# Substitutions in a nanobody against an Rrf2 family regulator

The target is an Rrf2 family transcriptional regulator from a candidate division Zixibacteria bacterium.

Target sequence: MQISRKADYALRAITFLVNQPENKRSSISEIAESEGIPRDFLAKILKELCRTGFLKSFQGVTGGYQLAKDKSQISFLNVIEAMQGEVKVNMCVDDNGGCQCNHRISCTMLPFWKKIQKNVVRDLSEVTFDDPKFIRK

Starting nanobody, numbered sequentially: QVQLVESGGGLVQPGGSLRLSCVDSRSDVEVLRSNWYRQAPGKERELVAALFQYGKTKYADSVKGRFTISRDNAKNTVYLQMRDLKPEDTAVYYCNLLLRNPPLPPPWGQGTQVTVSS

Predicted structure:
Amino acid sequence: MQISRKADYALRAITFLVNQPENKRSSISEIAESEGIPRDFLAKILKELCRTGFLKSFQGVTGGYQLAKDKSQISFLNVIEAMQGEVKVNMCVDDNGGCQCNHRISCTMLPFWKKIQKNVVRDLSEVTFDDPKFIRK
Amino acid sequence: QVQLVESGGGLVQPGGSLRLSCVDSRSDVEVLRSNWYRQAPGKERELVAALFQYGKTKYADSVKGRFTISRDNAKNTVYLQMRDLKPEDTAVYYCNLLLRNPPLPPPWGQGTQVTVSS
């Protein structure tokens, strides 16, 4: 499993916005320069984050982006899955056609992969943007 | 769609106790975290307590040791047990849930008023 560039940049964009004053509308250029994200790619990511309810956008010369949710309502898991789909550590834990080997019924590795999968998902769900570590810029 | 109903508030003397309830009418939705917030007049809504799916808890410093968050999955109900209440705990209390893959954030409910008067 790998966190995609899209998901990584989405997490960076949200981290930037968490560190802004609550009423500030941050421009795409501001976010791109601060987080080192190519502007054209960031535009697509911000549009998707608005569509999925993490951000709200404002038009015009005083426009920009703000969080649409309280930072306690946003987890790493939510953002990653919004950008790249359900988190799976490998094919064995994918219920929709997962294991490709001939040992599915008696597979001795599957219980270990399911435990690892559960722990990864749990850890990602417990990282939320109200953690003080995100505020210490 | 999302129907969160807070209850259990009321008028209480300092040092008293209340138990707030939050009922979620949705079943079979994976809940990653349950939150209680409060909002005093003229102030921003603030997080008071959180309960993560697997039992980790988080409390505002002002309520640690006095408030306990818990959940009854059979009743789809989140509780906030408040003890040793103080006048500064006076606020409207709201619950909210952090869901896995929500289509939109749930709206805030009406909340439940807690008033602590000397």
């Amino acid at each position: 499993m790998q966190i995609s560039r899209k998901a990584d940049y989405a997490l960076r964009a949200i981290t930037f916005l968490v560190n802004q004053p609550e009423n500030k509308r941050s421009s795409i250029s501001e976010i791109a320069e601060s987080e080192g994200i190519p502007r054209d790619f960031l535009a697509k990511i911000l549009k998707e984050l608005c569509r999925t309810g993490f951000l709200k956008s404002f038009q015009g010369v005083t426009g920009g982006y703000q969080l649409a949710k309280d930072k306690s309502q946003i987890s790493f898991l939510n953002v990653i899955e919004a950008m790249q789909g359900e988190v799976k550590v490998n094919m064995c834990v994918d219920d929709n056609g997962g294991c490709q080997c001939n040992h599915r019924i008696s597979c001795t590795m599957l219980p270990f992969w399911k435990k690892i999968q559960k722990n990864v998902v749990r850890d990602l769900s417990e990282v939320t943007f109200d953690d003080p570590k995100f505020i210490r810029k | 769609q999302v129907q969160l109903v807070e209850s259990g508030g009321g008028l209480v003397q300092p040092g008293g106790s209340l138990r707030l309830s939050c009922v979620d009418s949705r079943s079979d939705v994976e809940v990653l975290r349950s939150n209680w917030y409060r909002q005093a007049p003229g102030k921003e809504r603030e997080l008071v307590a959180a309960l993560f799916q697997y039992g980790k808890t988080k409390y505002a410093d002002s309520v640690k040791g006095r408030f306990t968050i818990s959940r009854d999955n059979a009743k789809n109900t989140v509780y906030l047990q408040m003890r040793d209440l103080k006048p500064e705990d006076t606020a409207v209390y709201y619950c909210n849930l952090l869901l896995r893959n929500p289509p939109l954030p749930p709206p805030w409910g009406q909340g439940t008023q807690v008033t602590v008067s000397s």

Every structure and binding effect here is computed; none is measured.

## P106->W

Problem: Is the P106->W mutant predicted to be worth pursuing for binding?

Solution: Yes, it should bind better than the starting design. In the binder's CDR3, P106 has no consistent target contact. Tryptophan only grazes target K69 and Q73, while binder P105 stops packing against K69. These contacts hardly explain the gain; removing proline's backbone constraint may help. This mutant becomes the incumbent.

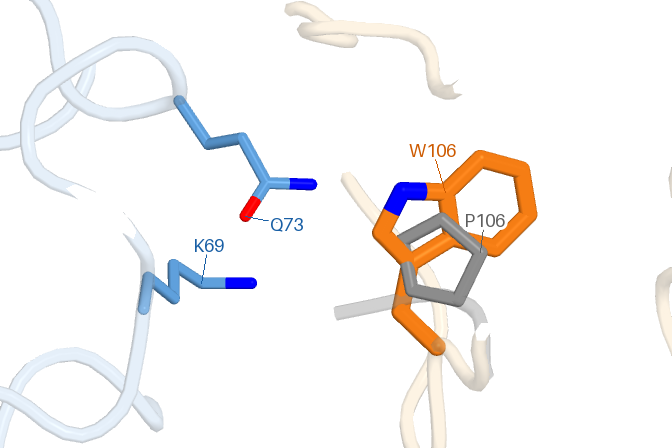
P106->W near target K69 and Q73, with the old side chain gray, the new one orange and target residues blue. Here and below, any dashes link polar atoms that lie close in one sampled model; the text counts only contacts that most of the models share.

## L32->Y/R100->T

Problem: Does L32->Y/R100->T make the modelled association less stable?

Solution: Yes, far less stable. The incumbent's L32, in CDR1, rests against target L77 and S125. Its R100, in CDR3, lies against target L77, hydrogen-bonds through the backbone to N78 and forms a salt bridge with E81. The mutant has no reliable placement on the target. Either tyrosine's bulk or the lost charge could be responsible, and neither substitution is kept.

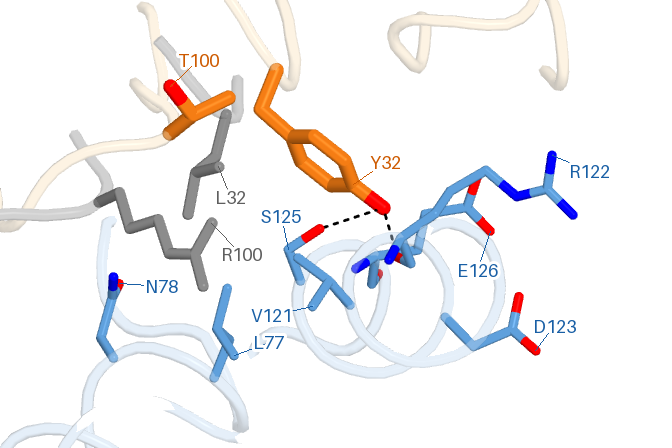
L32->Y/R100->T with target L77, N78, V121 and S125.

## R100->I

Problem: Is R100->I expected to let the binder engage the target more strongly?

Solution: No, far less strongly. No convincing complex emerges. Isoleucine could in principle cover target L77, but cannot pair with target E81. Arginine probably suits this helix because it offers both a long hydrocarbon stem and a positive tip. R100 stays.

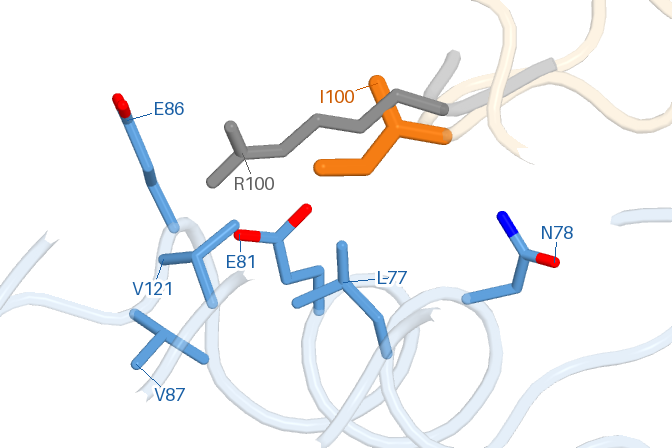
R100->I laid onto the incumbent's pose, with target L77, N78, E81 and E86.

## W106->Q

Problem: Is the W106->Q mutant predicted to bind better than the incumbent, worse, or the same?

Solution: About the same. Tryptophan brushes target K69 and Q73, and glutamine brushes only K69. Since a smaller, polar side chain serves equally well, the aromatic ring apparently contributes little. The incumbent keeps W106.

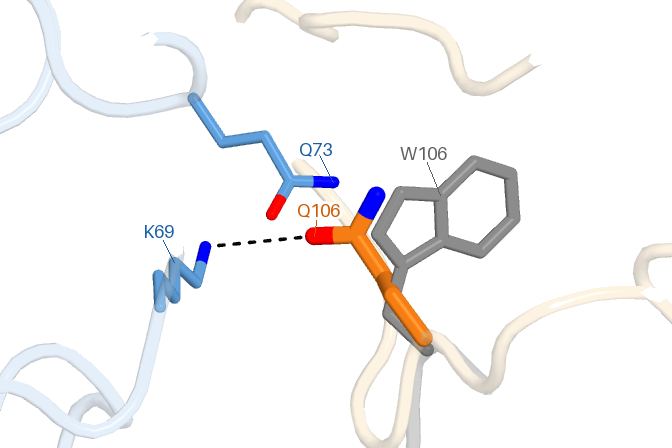
W106->Q beside target K69 and Q73.

## F52->N

Problem: Does F52->N make this a better binder in the prediction?

Solution: No, a far worse one. The binder's F52, in CDR2, packs against target E126, and with asparagine the binding arrangement becomes uncertain. Although glutamate is charged, its methylene groups offer a surface for a ring to lean on, which a short amide probably cannot cover. F52 is retained.

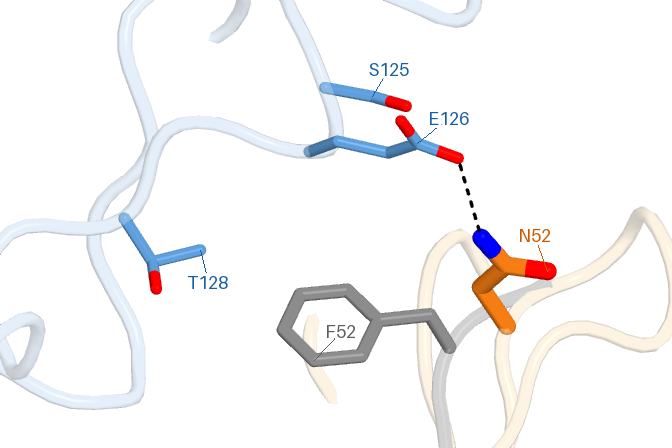
F52->N with target S125, E126 and T128.

## K58->A

Problem: Do the predictions make K58->A worth pursuing for binding?

Solution: No, it should bind far worse. The CDR2 lysine forms a salt bridge with target D130, whereas alanine makes no lasting contact. Packing against target S72 also passes from binder R33 to binder Y37. The lost charge pair is the likeliest cause, and K58 stays.

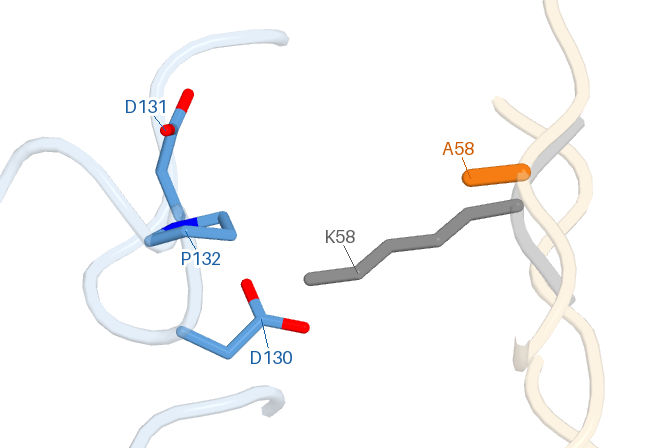
K58->A near target D130 and D131.

## K58->E/R100->S

Problem: Is the computed association less stable with K58->E/R100->S?

Solution: Yes, much less stable. The mutant cannot be positioned with confidence. The binder gives up the lysine that pairs with target D130 and the arginine that pairs with target E81. Glutamate might even repel D130, and serine offers little to cover target L77. Their separate costs are unknown, and the incumbent stands.

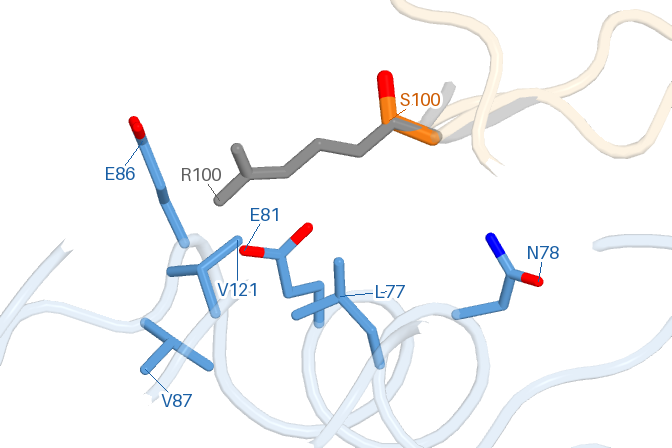
R100->S laid onto the incumbent's pose, with target L77, N78, E81 and E86.

## N35->E

Problem: Will N35->E let the binder engage the target more strongly in the model?

Solution: No, much less strongly. The binder's N35, in CDR1, hydrogen-bonds to the backbone of target S72, while the mutant finds no dependable binding mode. Asparagine can donate a hydrogen bond, which the longer, charged glutamate cannot, so both length and chemistry may be unsuitable. N35 remains.

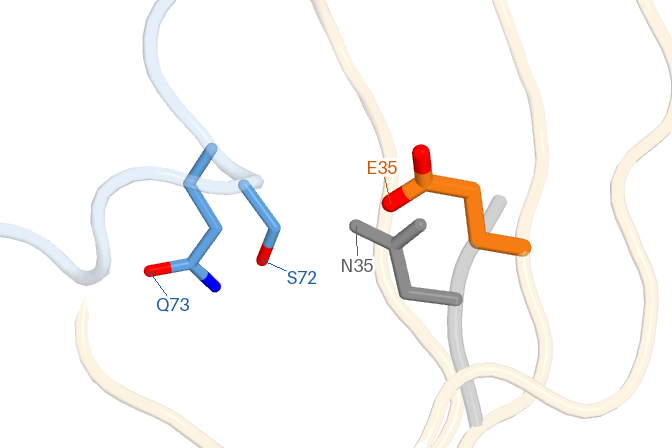
N35->E beside target S72 and Q73.

## R33->L

Problem: For predicted binding, is R33->L better than the incumbent, worse, or the same?

Solution: Worse. This CDR1 arginine packs against target S72, hydrogen-bonds to T128 and forms a salt bridge with D130. Leucine merely skims S72 and T128. Binder L98 gains packing against target N78, while binder L47 loses it against target S72. A nonpolar side chain seems a poor replacement among these polar partners, so R33 is kept.

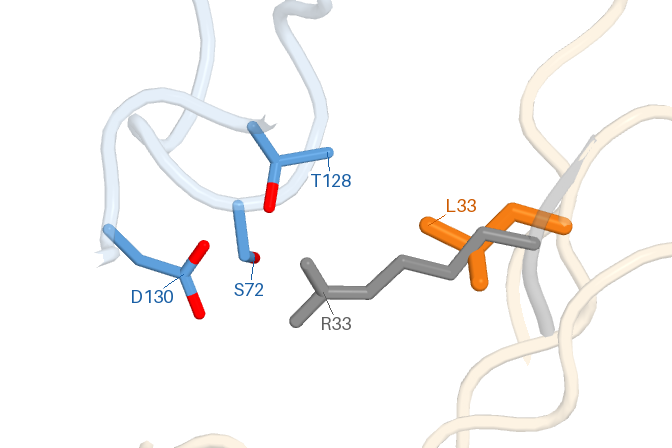
R33->L with target S72, T128 and D130.

## F52->G/Y54->F

Problem: Is F52->G/Y54->F expected to make a better binder?

Solution: No, a much worse one. The incumbent's two CDR2 rings lie along one target helix, F52 against E126 and Y54 against K118 and R122. The mutant yields no trustworthy complex. Given F52->N, losing the ring at 52 is a plausible cause, but the value of tyrosine's hydroxyl remains unresolved. Neither substitution is adopted.

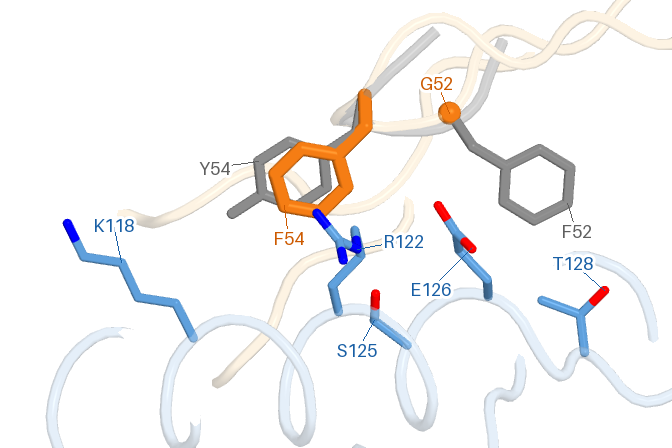
F52->G/Y54->F with target K118, R122 and E126.

## R33->H/F52->N

Problem: Is the R33->H/F52->N mutant worth pursuing for predicted binding?

Solution: No, it is expected to bind far worse, and its placement is unresolved. Histidine, shorter and mostly neutral, is unlikely to reproduce arginine's bonds to target T128 and D130, and asparagine removes the ring from target E126. Because F52->N is already very damaging alone, we learn little about histidine. The incumbent is unchanged.

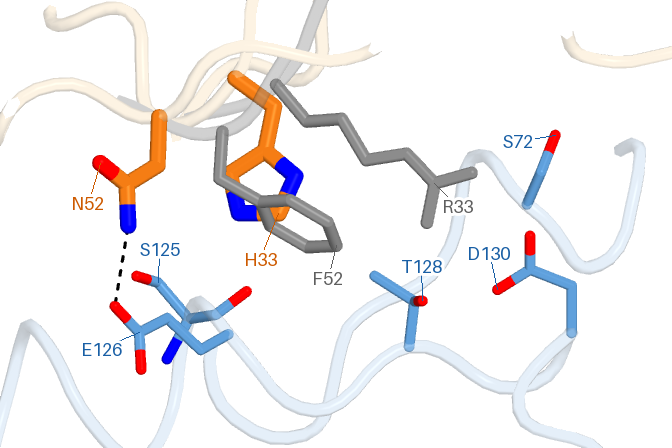
R33->H/F52->N with target S72, E126, T128 and D130.

## L104->N

Problem: Does L104->N destabilize the predicted association?

Solution: Yes, greatly. This CDR3 leucine packs against target T52 and G53, where a helix ends, while asparagine only just reaches G53. Other contacts shift too: binder K56 gains a salt bridge with target E126, and binder R33 and L47 stop packing against target S72. The small amide probably leaves too much of the helix end uncovered. L104 stays.

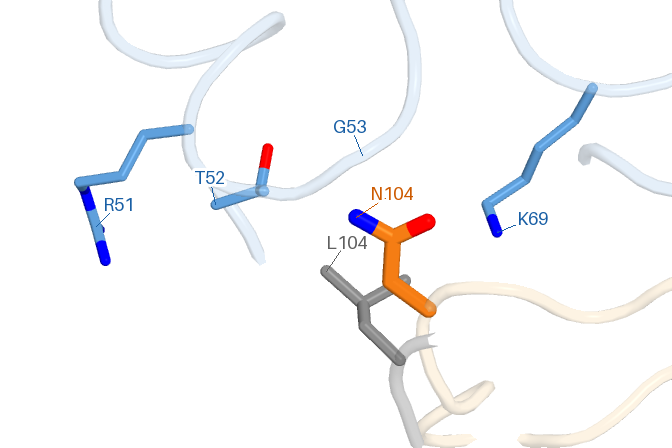
L104->N near target R51, T52 and G53.

## N35->L

Problem: Should we expect N35->L to let the binder engage the target more strongly?

Solution: No, far less strongly. Leucine loses the hydrogen bond to the backbone of target S72 and makes only glancing contact with S72 and Q73. Binder R33 also abandons its salt bridge with target D130 and bonds to the backbone of target S125 and E126. Together with N35->E, this suggests that a compact hydrogen-bond donor helps align the interface. N35 is retained.

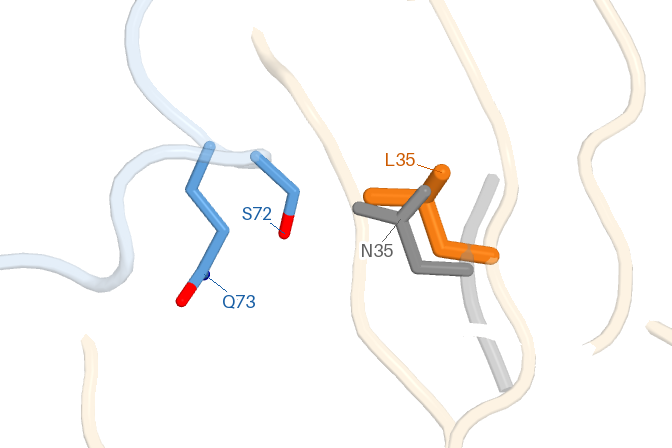
N35->L beside target S72 and Q73.

## W106->D

Problem: How does W106->D compare with the incumbent in computed binding: better, worse, or the same?

Solution: Better. Where tryptophan only grazes target K69, aspartate packs against it and forms a salt bridge. Binder N35 and Y37 gain hydrogen bonds to target Q73, and binder N96 packs against it, although binder R33 and L47 lose packing against target S72. As neutral glutamine brings no gain, negative charge is the likely advantage. The D106 mutant is the new incumbent.

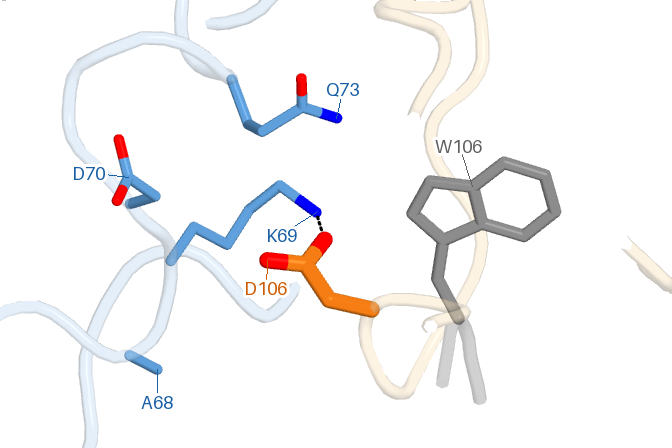
W106->D with target K69, D70 and Q73.

## L104->P

Problem: Does L104->P give a better binder in the model?

Solution: No, a worse one. Leucine's packing against target T52 and G53 dwindles to faint contact with R51, T52 and G53. Binder W108 gains packing against target Q73, but binder N35 and Y37 lose their hydrogen bonds to it, and binder K58 loses its salt bridge with target D130. Like asparagine, proline may lack reach, and it also constrains the loop. It is not kept.

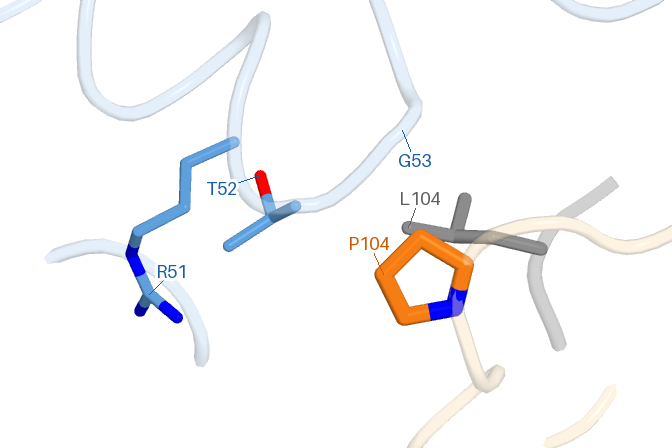
L104->P near target R51, T52 and G53.

## N96->M/L97->S

Problem: Is N96->M/L97->S worth pursuing for binding, going by the prediction?

Solution: Not for binding, which is essentially unchanged. Both positions are in CDR3, beside target Q73. Methionine preserves asparagine's packing and adds a backbone hydrogen bond to Q73. Serine loses the backbone bond that L97 makes to it, leaving slight contact, and binder N35 loses its bond to Q73 too. Gains and losses may cancel. The incumbent stands.

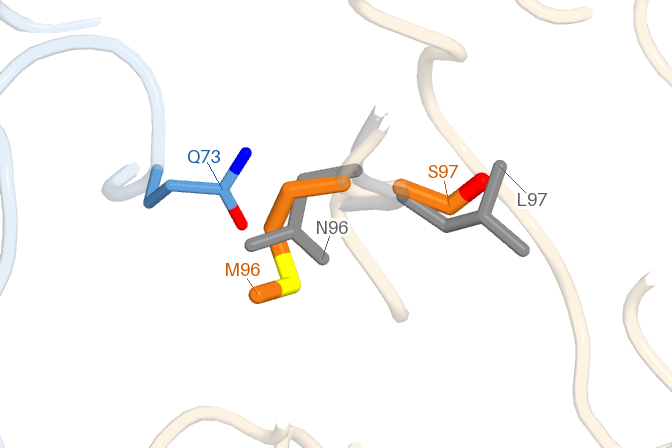
N96->M/L97->S around target Q73.

## D106->F

Problem: Is the association predicted to become less stable with D106->F?

Solution: Yes, less stable. Phenylalanine still packs against target K69 but cannot form the salt bridge. Binder N35, Y37 and L97 also lose hydrogen bonds to target Q73, while binder R33 regains packing against target S72. This supports the inference that charge matters more than bulk here. D106 remains.

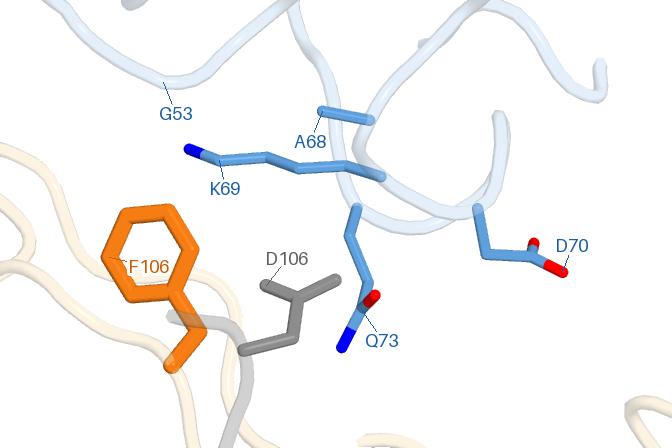
D106->F with target K69, D70 and Q73.

## L32->Q/L104->R

Problem: Will L32->Q/L104->R let the modelled binder engage the target more strongly?

Solution: Yes, more strongly. In CDR1, glutamine keeps leucine's packing against target S125 but loses target L77. In CDR3, arginine keeps the packing against target T52 and G53, extends it to R51 and hydrogen-bonds to R51's backbone. That reach may outweigh having two positive charges close together, but neither substitution is tested alone, so the gain belongs to the pair. Both are carried forward.

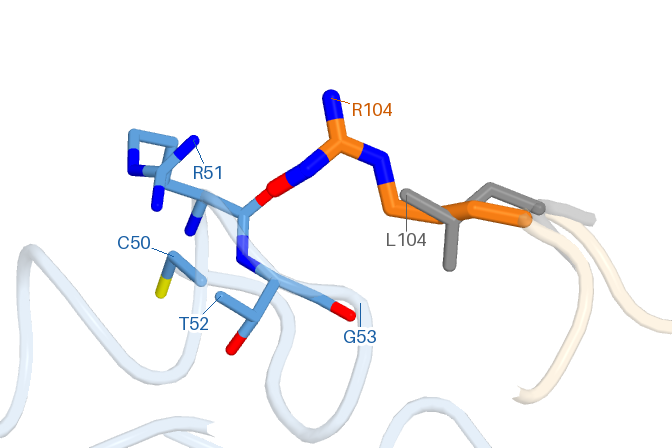
L104->R with target C50, R51, T52 and G53.

## What this target wants from a binder

The best design overall carries L32->Q/L104->R/P106->D. It is predicted to bind far better than the start, with a confidently modelled interface.

Final sequence: QVQLVESGGGLVQPGGSLRLSCVDSRSDVEVQRSNWYRQAPGKERELVAALFQYGKTKYADSVKGRFTISRDNAKNTVYLQMRDLKPEDTAVYYCNLLLRNPPRPDPWGQGTQVTVSS

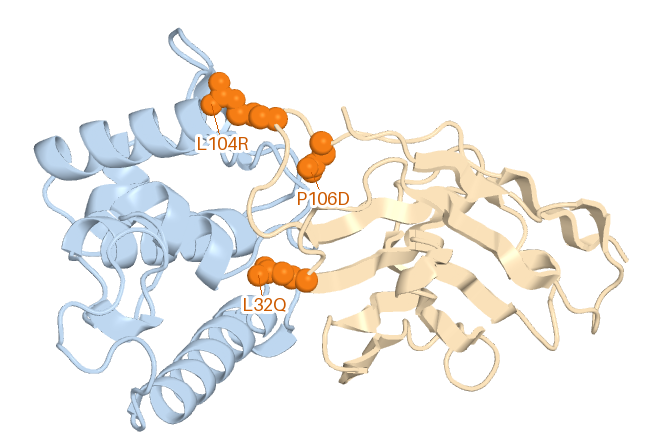
The whole final complex, with the target pale blue, the binder pale orange and the side chains that differ from the start as orange spheres.

The predictions favor charges that complement the target: binder R100 against target E81 and E86, binder R33 and K58 against target D130, and binder D106 against target K69. They also favor a compact hydrogen-bond donor at binder position 35, which joins Y37 and the CDR3 backbone in holding the target's S72–Q73 loop.

For packing, they favor an aromatic ring at binder position 52 against target E126. Neighbouring Y54 lies against target K118 and R122, though its contribution is not isolated. Binder position 104 appears to need a side chain long enough to cover target T52 and G53, either leucine or, alongside Q32, arginine.

The predictions argue against removing those charges, replacing F52 with a small residue, putting glutamate or leucine at binder position 35, or shortening position 104 to asparagine or proline.